Target lipoprotein: MTPHRSRCALGFGVVAIALAACGTPSPDLFVVERTGAVPGAKLDLRVQDGGEVTCNGKSAGMMSSDQLITARELIRELSGGKVDRQNDQTSDSGPLDRDLVLPPGPRSILRFELRAEEGTIAFSDSSAKQPEGFFKVTRLVRDLAKSVCKLPR

Starting nanobody binder: QVQLVESGGGLVQAGGSLRLSCTASGRTSDIGAVAWFRQAPGKERDRVSAISLRFGDTWYHDSVKGRFTISRDNAKNTVYLQMNSLKPEDTAVYYCAARLKMYGGEEGLEYYWGQGTQVTVSS

Here is the predicted structure of the unmutated complex.
């Protein structure tokens, strides 16, 4: 399958074209690579704008509506942007916009790299001076790993 | 591929204004974000402003807040940078850059860059 779309090049002729998912796959909202020394730490998590979740390369179904809202709000928070108004005076770049990388802190157990179209962040559970959004990434990834991926972590 | 063409640069007196345009062609529906960068001689290329096309959120470097405004016209596949109250320190080559949407967990794409447009602010 091509990375961007499946044409109706499945081209079954007349009727089957209507049933072929002429895939315009949903773009990724983000991807996360989680690593660490504890059992079950490794996770490659892909979250699409439509709510579909892929865990370690395998489709795992849909997150809940509440989880998707949380995920979308989190990417906006990490991007540091605000809704444009009359005179856009917002000044803060978010950690994604800056490609913020925090070193591991003491006794690090888990390491996260999140990549989105807005940028990339990397941090560990024990990194100092984490923006609040990074703790939210840690929690969201854990929730999706458990509830959607059906993993212990 | 995506092609980006900047326009609107030039010479202006301090305190003046310019509006830069960045018009995209090619795979424009795949563009996820657009940013303006600038590079003065001997300096690194710095991000000046950005807009997320999926959320509409905008960002500004502290040195341009209150003076520059990024905006978009989706019908024309164009992003603008309105630059007011220009200072000699704003003199640089300004580049439009676009980042594509991500699909299928592939590595995030680097920026696609325009050729740049010179902005010179005389005192």
């Amino acid at each position: 399958m091509t990375p961007h779309r499946s044409r109706c090049a499945l081209g079954f002729g007349v009727v089957a074209i209507a049933l072929a998912a002429c895939g315009t796959p949903s773009p990724d909202l983000f991807v996360v690579e989680r690593t660490g020394a504890v059992p079950g730490a490794k996770l490659d998590l892909r979250v699409q704008d439509g709510g579909e979740v892929t865990c370690n390369g395998k489709s795992a179904g849909m997150m809940s509506s509440d989880q998707l809202i949380t995920a979308r709000e989190l990417i906006r928070e990490l991007s540091g942007g605000k809704v444009d108004r009359q005179n856009d005076q917002t000044s803060d770049s978010g950690p994604l916009d800056r490609d913020l990388v925090l070193p591991p802190g003491p006794r690090s157990i888990l390491r996260f790299e999140l990549r989105a179209e807005e940028g990339t962040i990397a941090f560990s559970d024990s990194s100092a001076k984490q923006p609040e959004g990074f703790f939210k990434v840690t929690r969201l990834v854990r929730d999706l790993a458990k509830s959607v991926c059906k993993l212990p972590r | 591929q995506v092609q980006l063409v900047e326009s609107g640069g030039g010479l202006v007196q301090a305190g003046g204004s310019l509006r830069l345009s960045c018009t995209a062609s090619g795979r424009t529906s795949d563009i996820g974000a657009v940013a303006w960068f600038r590079q003065a001689p001997g300096k690194e290329r710095d991000r000046v402003s950005a807009i997320s096309l999926r959320f509409g959120d905008t960002w500004y470097h502290d040195s341009v807040k209150g003076r520059f405004t990024i905006s978009r016209d989706n019908a024309k596949n164009t992003v603008y940078l309105q630059m007011n109250s220009l200072k000699p320190e704003d003199t640089a080559v300004y580049y439009c850059a676009a980042r594509l949407k991500m699909y299928g967990g592939e590595e995030g794409l680097e920026y696609y860059w325009g050729q740049g447009t010179q902005v010179t602010v005389s005192s």

The site spans the target's loop from Pro25 to Asp28, a stretch from Arg115 to Gly119, and a helix bearing Arg72, Ile75 and Arg76. Its Asp49, Glu117 and Glu118 form an acidic cluster. Numbering is sequential along each chain, and every swap is in the binder. All structures and outcomes here come from computation rather than experiment.

## Variant 1

Problem: In CDR2, Ser52 grazes target Glu118. Arg54 forms salt bridges with the whole acidic cluster and hydrogen-bonds to the backbone of target Asp28 and Leu29. Evaluate S52G with R54T: better binder, worse binder, or equivalent?

Solution: A far worse binder, by prediction. No reliable pose emerges, probably because threonine is too short and lacks the charge to engage the cluster, though S52G may contribute.

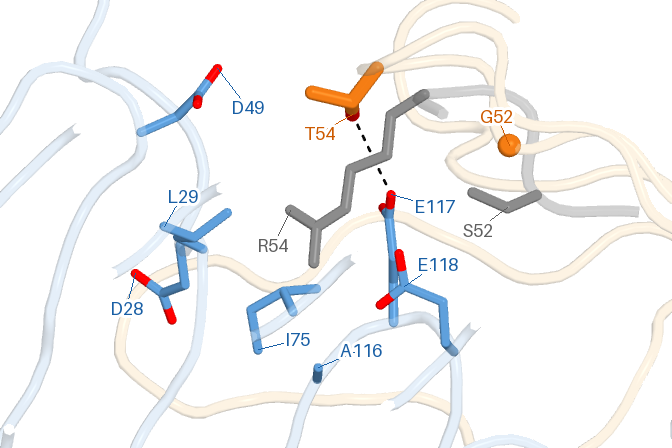
R54T and S52G near target Asp49, Glu117 and Glu118, with old side chains gray, new ones orange and target residues blue. Throughout, dashed lines are the polar contacts of just the one model drawn; the text counts only contacts that most of the models share.

## Variant 2

Problem: Arg54 pairs with the acidic cluster, while CDR3's Tyr103 rests against target His4, Pro25, Ser26 and Pro27. In which direction do R54L and Y103I push binding?

Solution: Steeply downward, in the model, and the binder cannot be placed with confidence. Leucine offers the acids no countercharge, and isoleucine lacks a flat ring to lay against prolines. Either loss could matter.

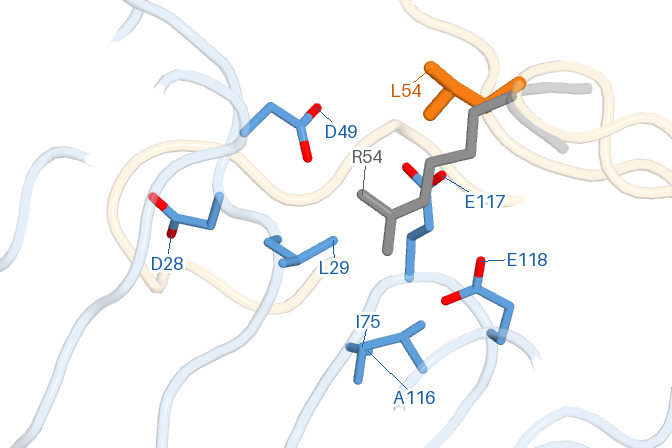
R54L, overlaid on the baseline pose, beside target Asp49, Glu117 and Glu118.

## Variant 3

Problem: Ser29 in CDR1 has no lasting contact. Met102 in CDR3 shares a backbone hydrogen bond with target Asp28 and lies against Val31, Arg115 and Ala116. True or false: S29I with M102F would outperform the baseline.

Solution: True, it is predicted to, and both swaps enter the baseline. Phe102 keeps the old contacts and adds target Phe30 and Glu117, while Ile29 only brushes target Thr24. Elsewhere, binder Phe55 reaches target Arg72, and framework Arg47 trades its earlier contacts with target Asp97 for a salt bridge. The ring at 102 plausibly covers the strand surface more fully, but neither swap is tested alone.

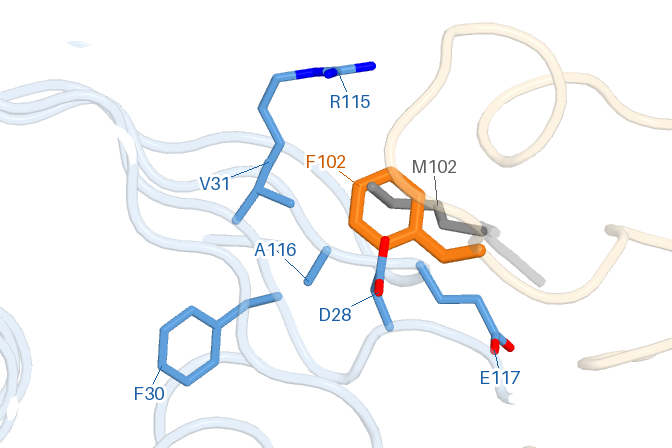
M102F among target Asp28, Phe30, Val31 and Glu117.

## Variant 4

Problem: Arg54 still bridges the acidic cluster, and Gly108 in CDR3 skims target Glu117. How does R54Y with G108H fare against the baseline?

Solution: It is predicted to fare far worse, with no dependable pose. Tyrosine has length but no positive charge to replace the salt bridges, and histidine may crowd a spot where glycine fits.

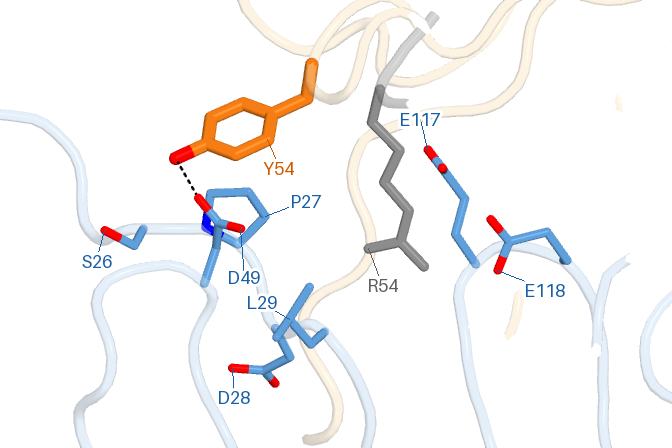
R54Y near target Asp28, Asp49, Glu117 and Glu118.

## Variant 5

Problem: Ala33 in CDR1 just reaches target Glu117, one of the acids held by binder Arg54. Would a variant with A33G and R54Y lose grip?

Solution: Yes, its modelled grip loosens greatly, and its placement is uncertain. R54Y now fails with two different partners, which points to the lost arginine as the likely common cause.

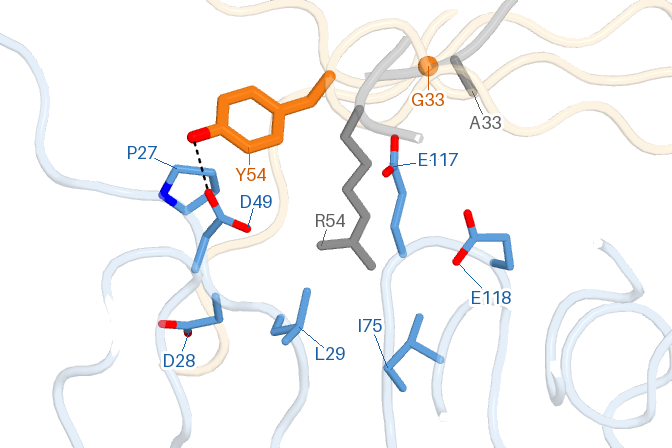
R54Y and A33G with target Asp49, Glu117 and Glu118.

## Variant 6

Problem: Asp57 in CDR2 forms a salt bridge with target Arg76, and Phe102 nestles against target Phe30, Val31 and Ala116. After D57M and F102W, does binding go down?

Solution: Yes, predicted binding drops sharply, leaving no trustworthy pose. Methionine gives up a charge pair and tryptophan may be too bulky, but the two effects cannot be separated.

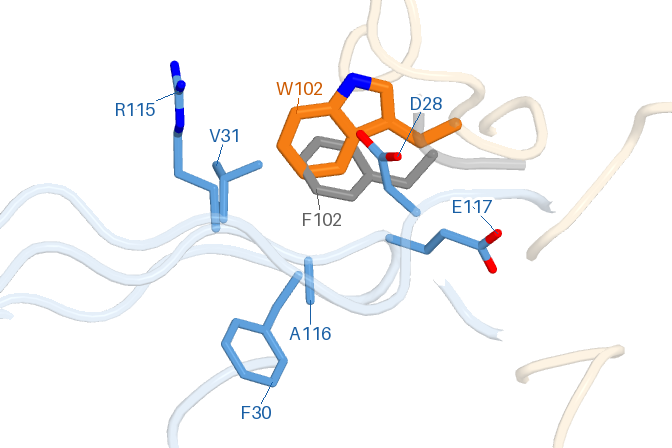
F102W beside target Phe30, Val31, Arg115 and Ala116.

## Variant 7

Problem: Phe55 in CDR2 lies along the target helix at Arg72, Ile75 and Arg76. Leu109 in CDR3 lightly meets target Ala116 and Glu117. Evaluate F55I with L109M: better, worse, or equivalent?

Solution: Far worse, as computed, with no convincing complex. Branched isoleucine may cover the helix less well than a broad ring does, although L109M could share the blame.

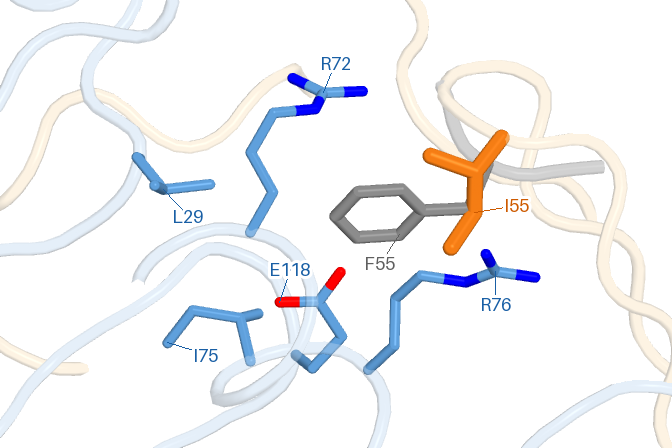
F55I, overlaid on the baseline pose, near target Arg72, Ile75 and Arg76.

## Variant 8

Problem: Neither Glu107 nor Glu110 in CDR3 touches the target consistently in the baseline. In which direction do E107P and E110Y push binding?

Solution: Upward, by prediction, and both are carried forward. Pro107 settles against target Arg115 and Gly119, while Tyr110 finds no regular partner. Target Glu117 gains a salt bridge from binder Arg99 and a backbone hydrogen bond with binder Gly108, though contacts with target Arg72, Gln89 and Thr90 are lost. Proline may steady the loop, and shedding two negative charges may ease the approach to an acidic patch.

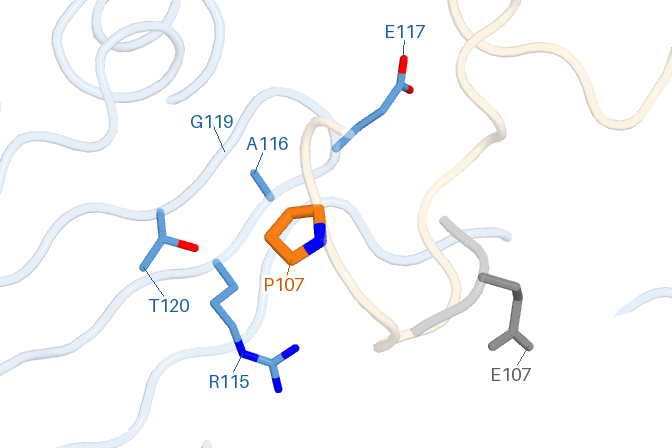
E107P near target Arg115 and Gly119, with the old binder laid onto the new pose.

## Variant 9

Problem: Arg99 in CDR3 pairs with target Glu117 and leans on Glu118, while Tyr103 covers target Pro25 to Pro27. True or false: R99Y with Y103D would outperform the baseline.

Solution: False, it is expected to underperform badly, and no clear pose is found. The swaps remove a positive charge and add a negative one near an acidic site, and also take the ring off the prolines. Any of these could hurt.

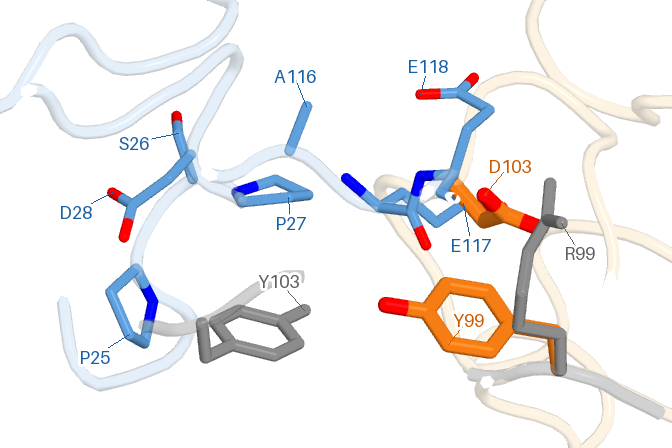
R99Y and Y103D, overlaid on the baseline pose, with target Pro25, Pro27, Glu117 and Glu118.

## Variant 10

Problem: Asp57 pairs with target Arg76 and contacts Gly81 and Lys82. Phe102 spans target Asp28, Phe30, Val31 and Arg115 to Glu117. How does D57N with F102L fare?

Solution: About equally in predicted binding, so the baseline stays. Asn57 loses the salt bridge but hydrogen-bonds to target Ser79 and the Gly80 backbone. Leu102 keeps the backbone bond to target Asp28 and still touches Ala116 and Glu117. Both swaps may be mild, or one may offset the other.

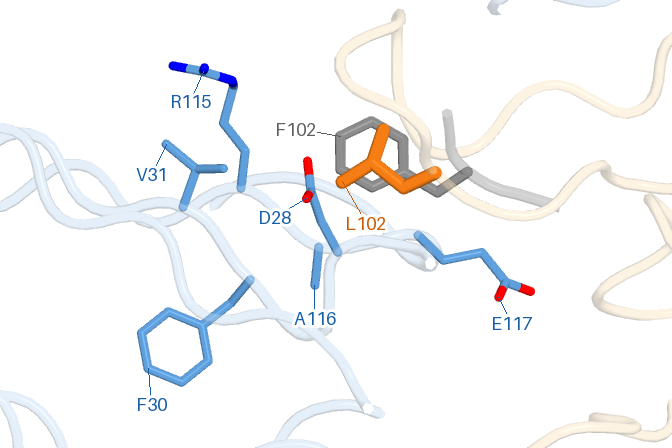
F102L with target Asp28, Phe30, Ala116 and Glu117.

## Variant 11

Problem: Ala33 makes only glancing contact with target Glu117, while binder Gly108 bonds to it backbone to backbone. Would a variant with A33T and G108P lose grip?

Solution: No, its predicted grip tightens, and it becomes the baseline. Thr33 hydrogen-bonds to target Glu117 through both side chain and backbone. Pro108 gives up the backbone bond and presses against that glutamate instead, and binder Phe55 regains target Arg72. The new hydroxyl, a stiffer CDR3, or both may explain the gain.

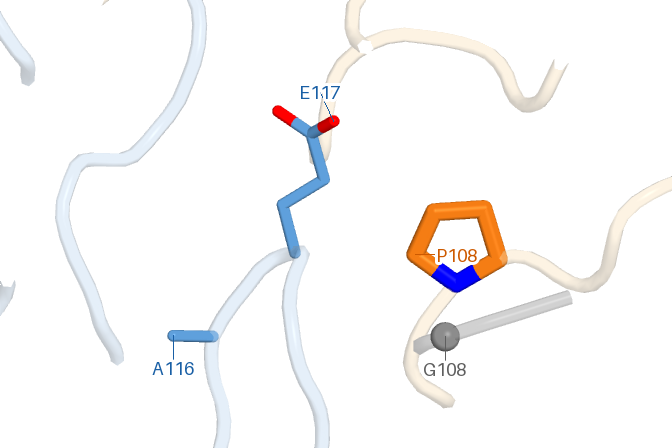
G108P beside target Ala116 and Glu117, with the old binder laid onto the new pose.

## Variant 12

Problem: Phe55 covers the target helix, while Asp57 pairs with target Arg76 and touches Gly81. After F55G and D57T, does binding go down?

Solution: Yes, computed binding falls a long way. Gly55 has no lasting contact, Thr57 makes only a hydrogen bond to target Arg76, and binder Arg99 loses its salt bridge. Since variant 10 manages without a charge at 57, the missing ring is the likelier cause.

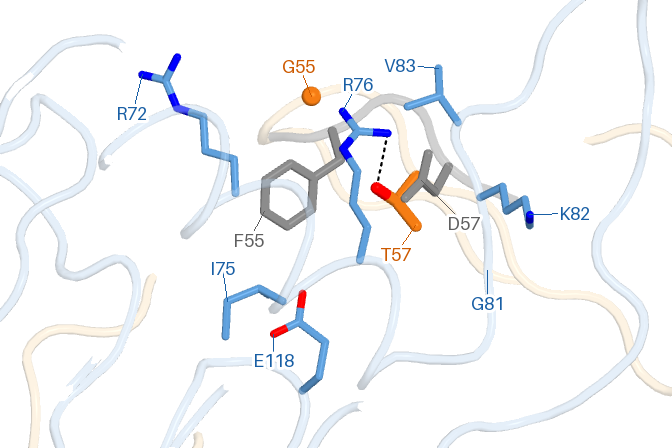
F55G and D57T near target Arg72, Ile75, Arg76 and Gly81.

## Variant 13

Problem: Gly32 in CDR1 brushes target Glu117, and Phe102 sits against the target's strands and Asp28. Evaluate G32R with F102V: better, worse, or equivalent?

Solution: Far worse, according to the prediction, with no settled pose to show why. Valine may lack the reach of methionine, leucine or phenylalanine. Arginine at 32 may find no room, despite its suitable charge.

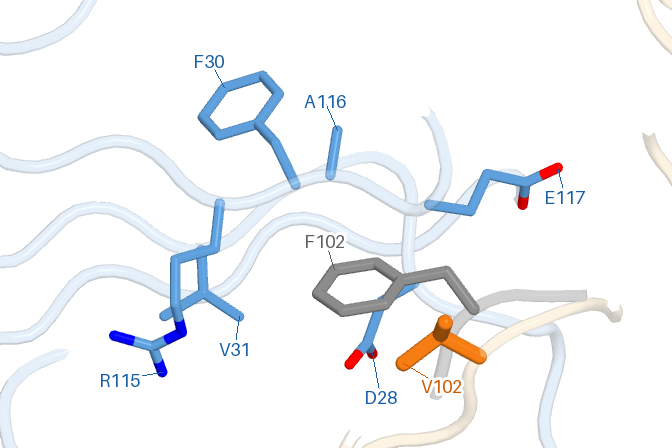
F102V among target Asp28, Phe30, Val31 and Ala116.

## Variant 14

Problem: Arg54 engages the acidic cluster, and neighbouring Phe55 rests on the target helix. In which direction do R54N and F55G push binding?

Solution: Far downward, as modelled, and the pose shifts. Asn54 touches target Pro27 instead of the acids, and Gly55 scarcely reaches target Arg72. Binder Trp59 picks up target Gly80 and Gly81, but this apparently cannot replace two adjacent anchors.

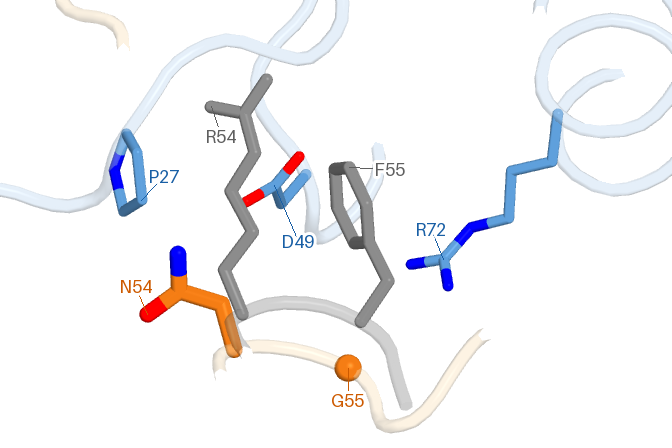
R54N and F55G with target Pro27, Asp49 and Arg72, the old binder laid onto the new pose.

## Variant 15

Problem: Thr33 hydrogen-bonds to target Glu117, and Arg54 bridges it and the other two acids. True or false: T33V with R54D would outperform the baseline.

Solution: False, it is predicted to fall far short, with no credible pose. Aspartate probably repels the cluster, while valine keeps threonine's shape but loses its hydroxyl.

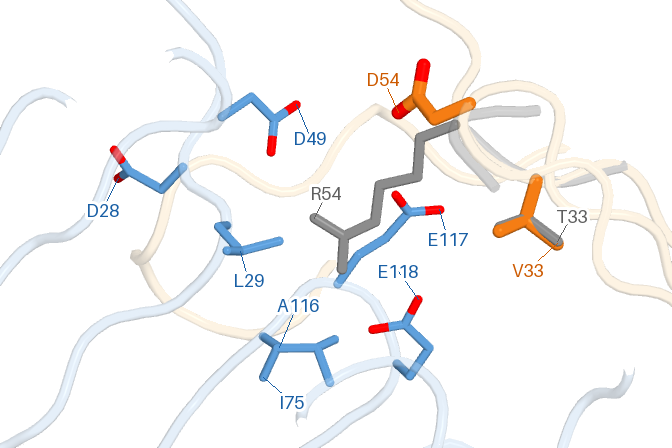
R54D and T33V, overlaid on the baseline pose, near target Asp49, Glu117 and Glu118.

## What the target wants

The best design is variant 11, which carries S29I, A33T, M102F, E107P, G108P and E110Y and is predicted to bind far better than the start.

Final sequence: QVQLVESGGGLVQAGGSLRLSCTASGRTIDIGTVAWFRQAPGKERDRVSAISLRFGDTWYHDSVKGRFTISRDNAKNTVYLQMNSLKPEDTAVYYCAARLKFYGGEPPLYYYWGQGTQVTVSS

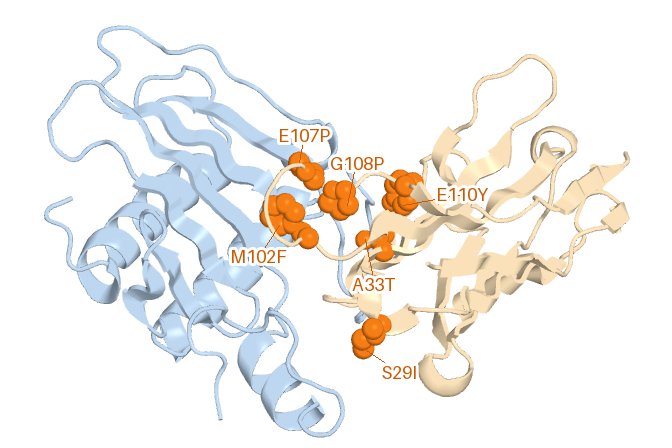
The final complex, with the target pale blue, the binder pale orange and the changed side chains as orange spheres.

The predictions favor positive charge and hydrogen-bond donors around the target's acidic cluster. Binder Arg54 reaches all three acids, with Arg99 and Thr33 joining it at target Glu117. Every variant lacking Arg54 does far worse, although each carries a second swap.

They also favor broad hydrophobic side chains around that centre: binder Phe55 on the helix, Tyr103 on the proline-containing loop, and phenylalanine at 102 on the strands, where leucine also seems acceptable. Position 57 appears to accept aspartate or asparagine, and prolines at 107 and 108 fit along target Arg115 to Gly119. Binder Ile29 and Tyr110 accompany gains, but their contacts explain no benefit.

The predictions argue against a neutral or acidic residue at 54, losing the ring at 55 or 103, and making CDR3 more acidic. Valine and tryptophan at 102 are also suspect, bearing in mind that all of this evidence comes from paired swaps.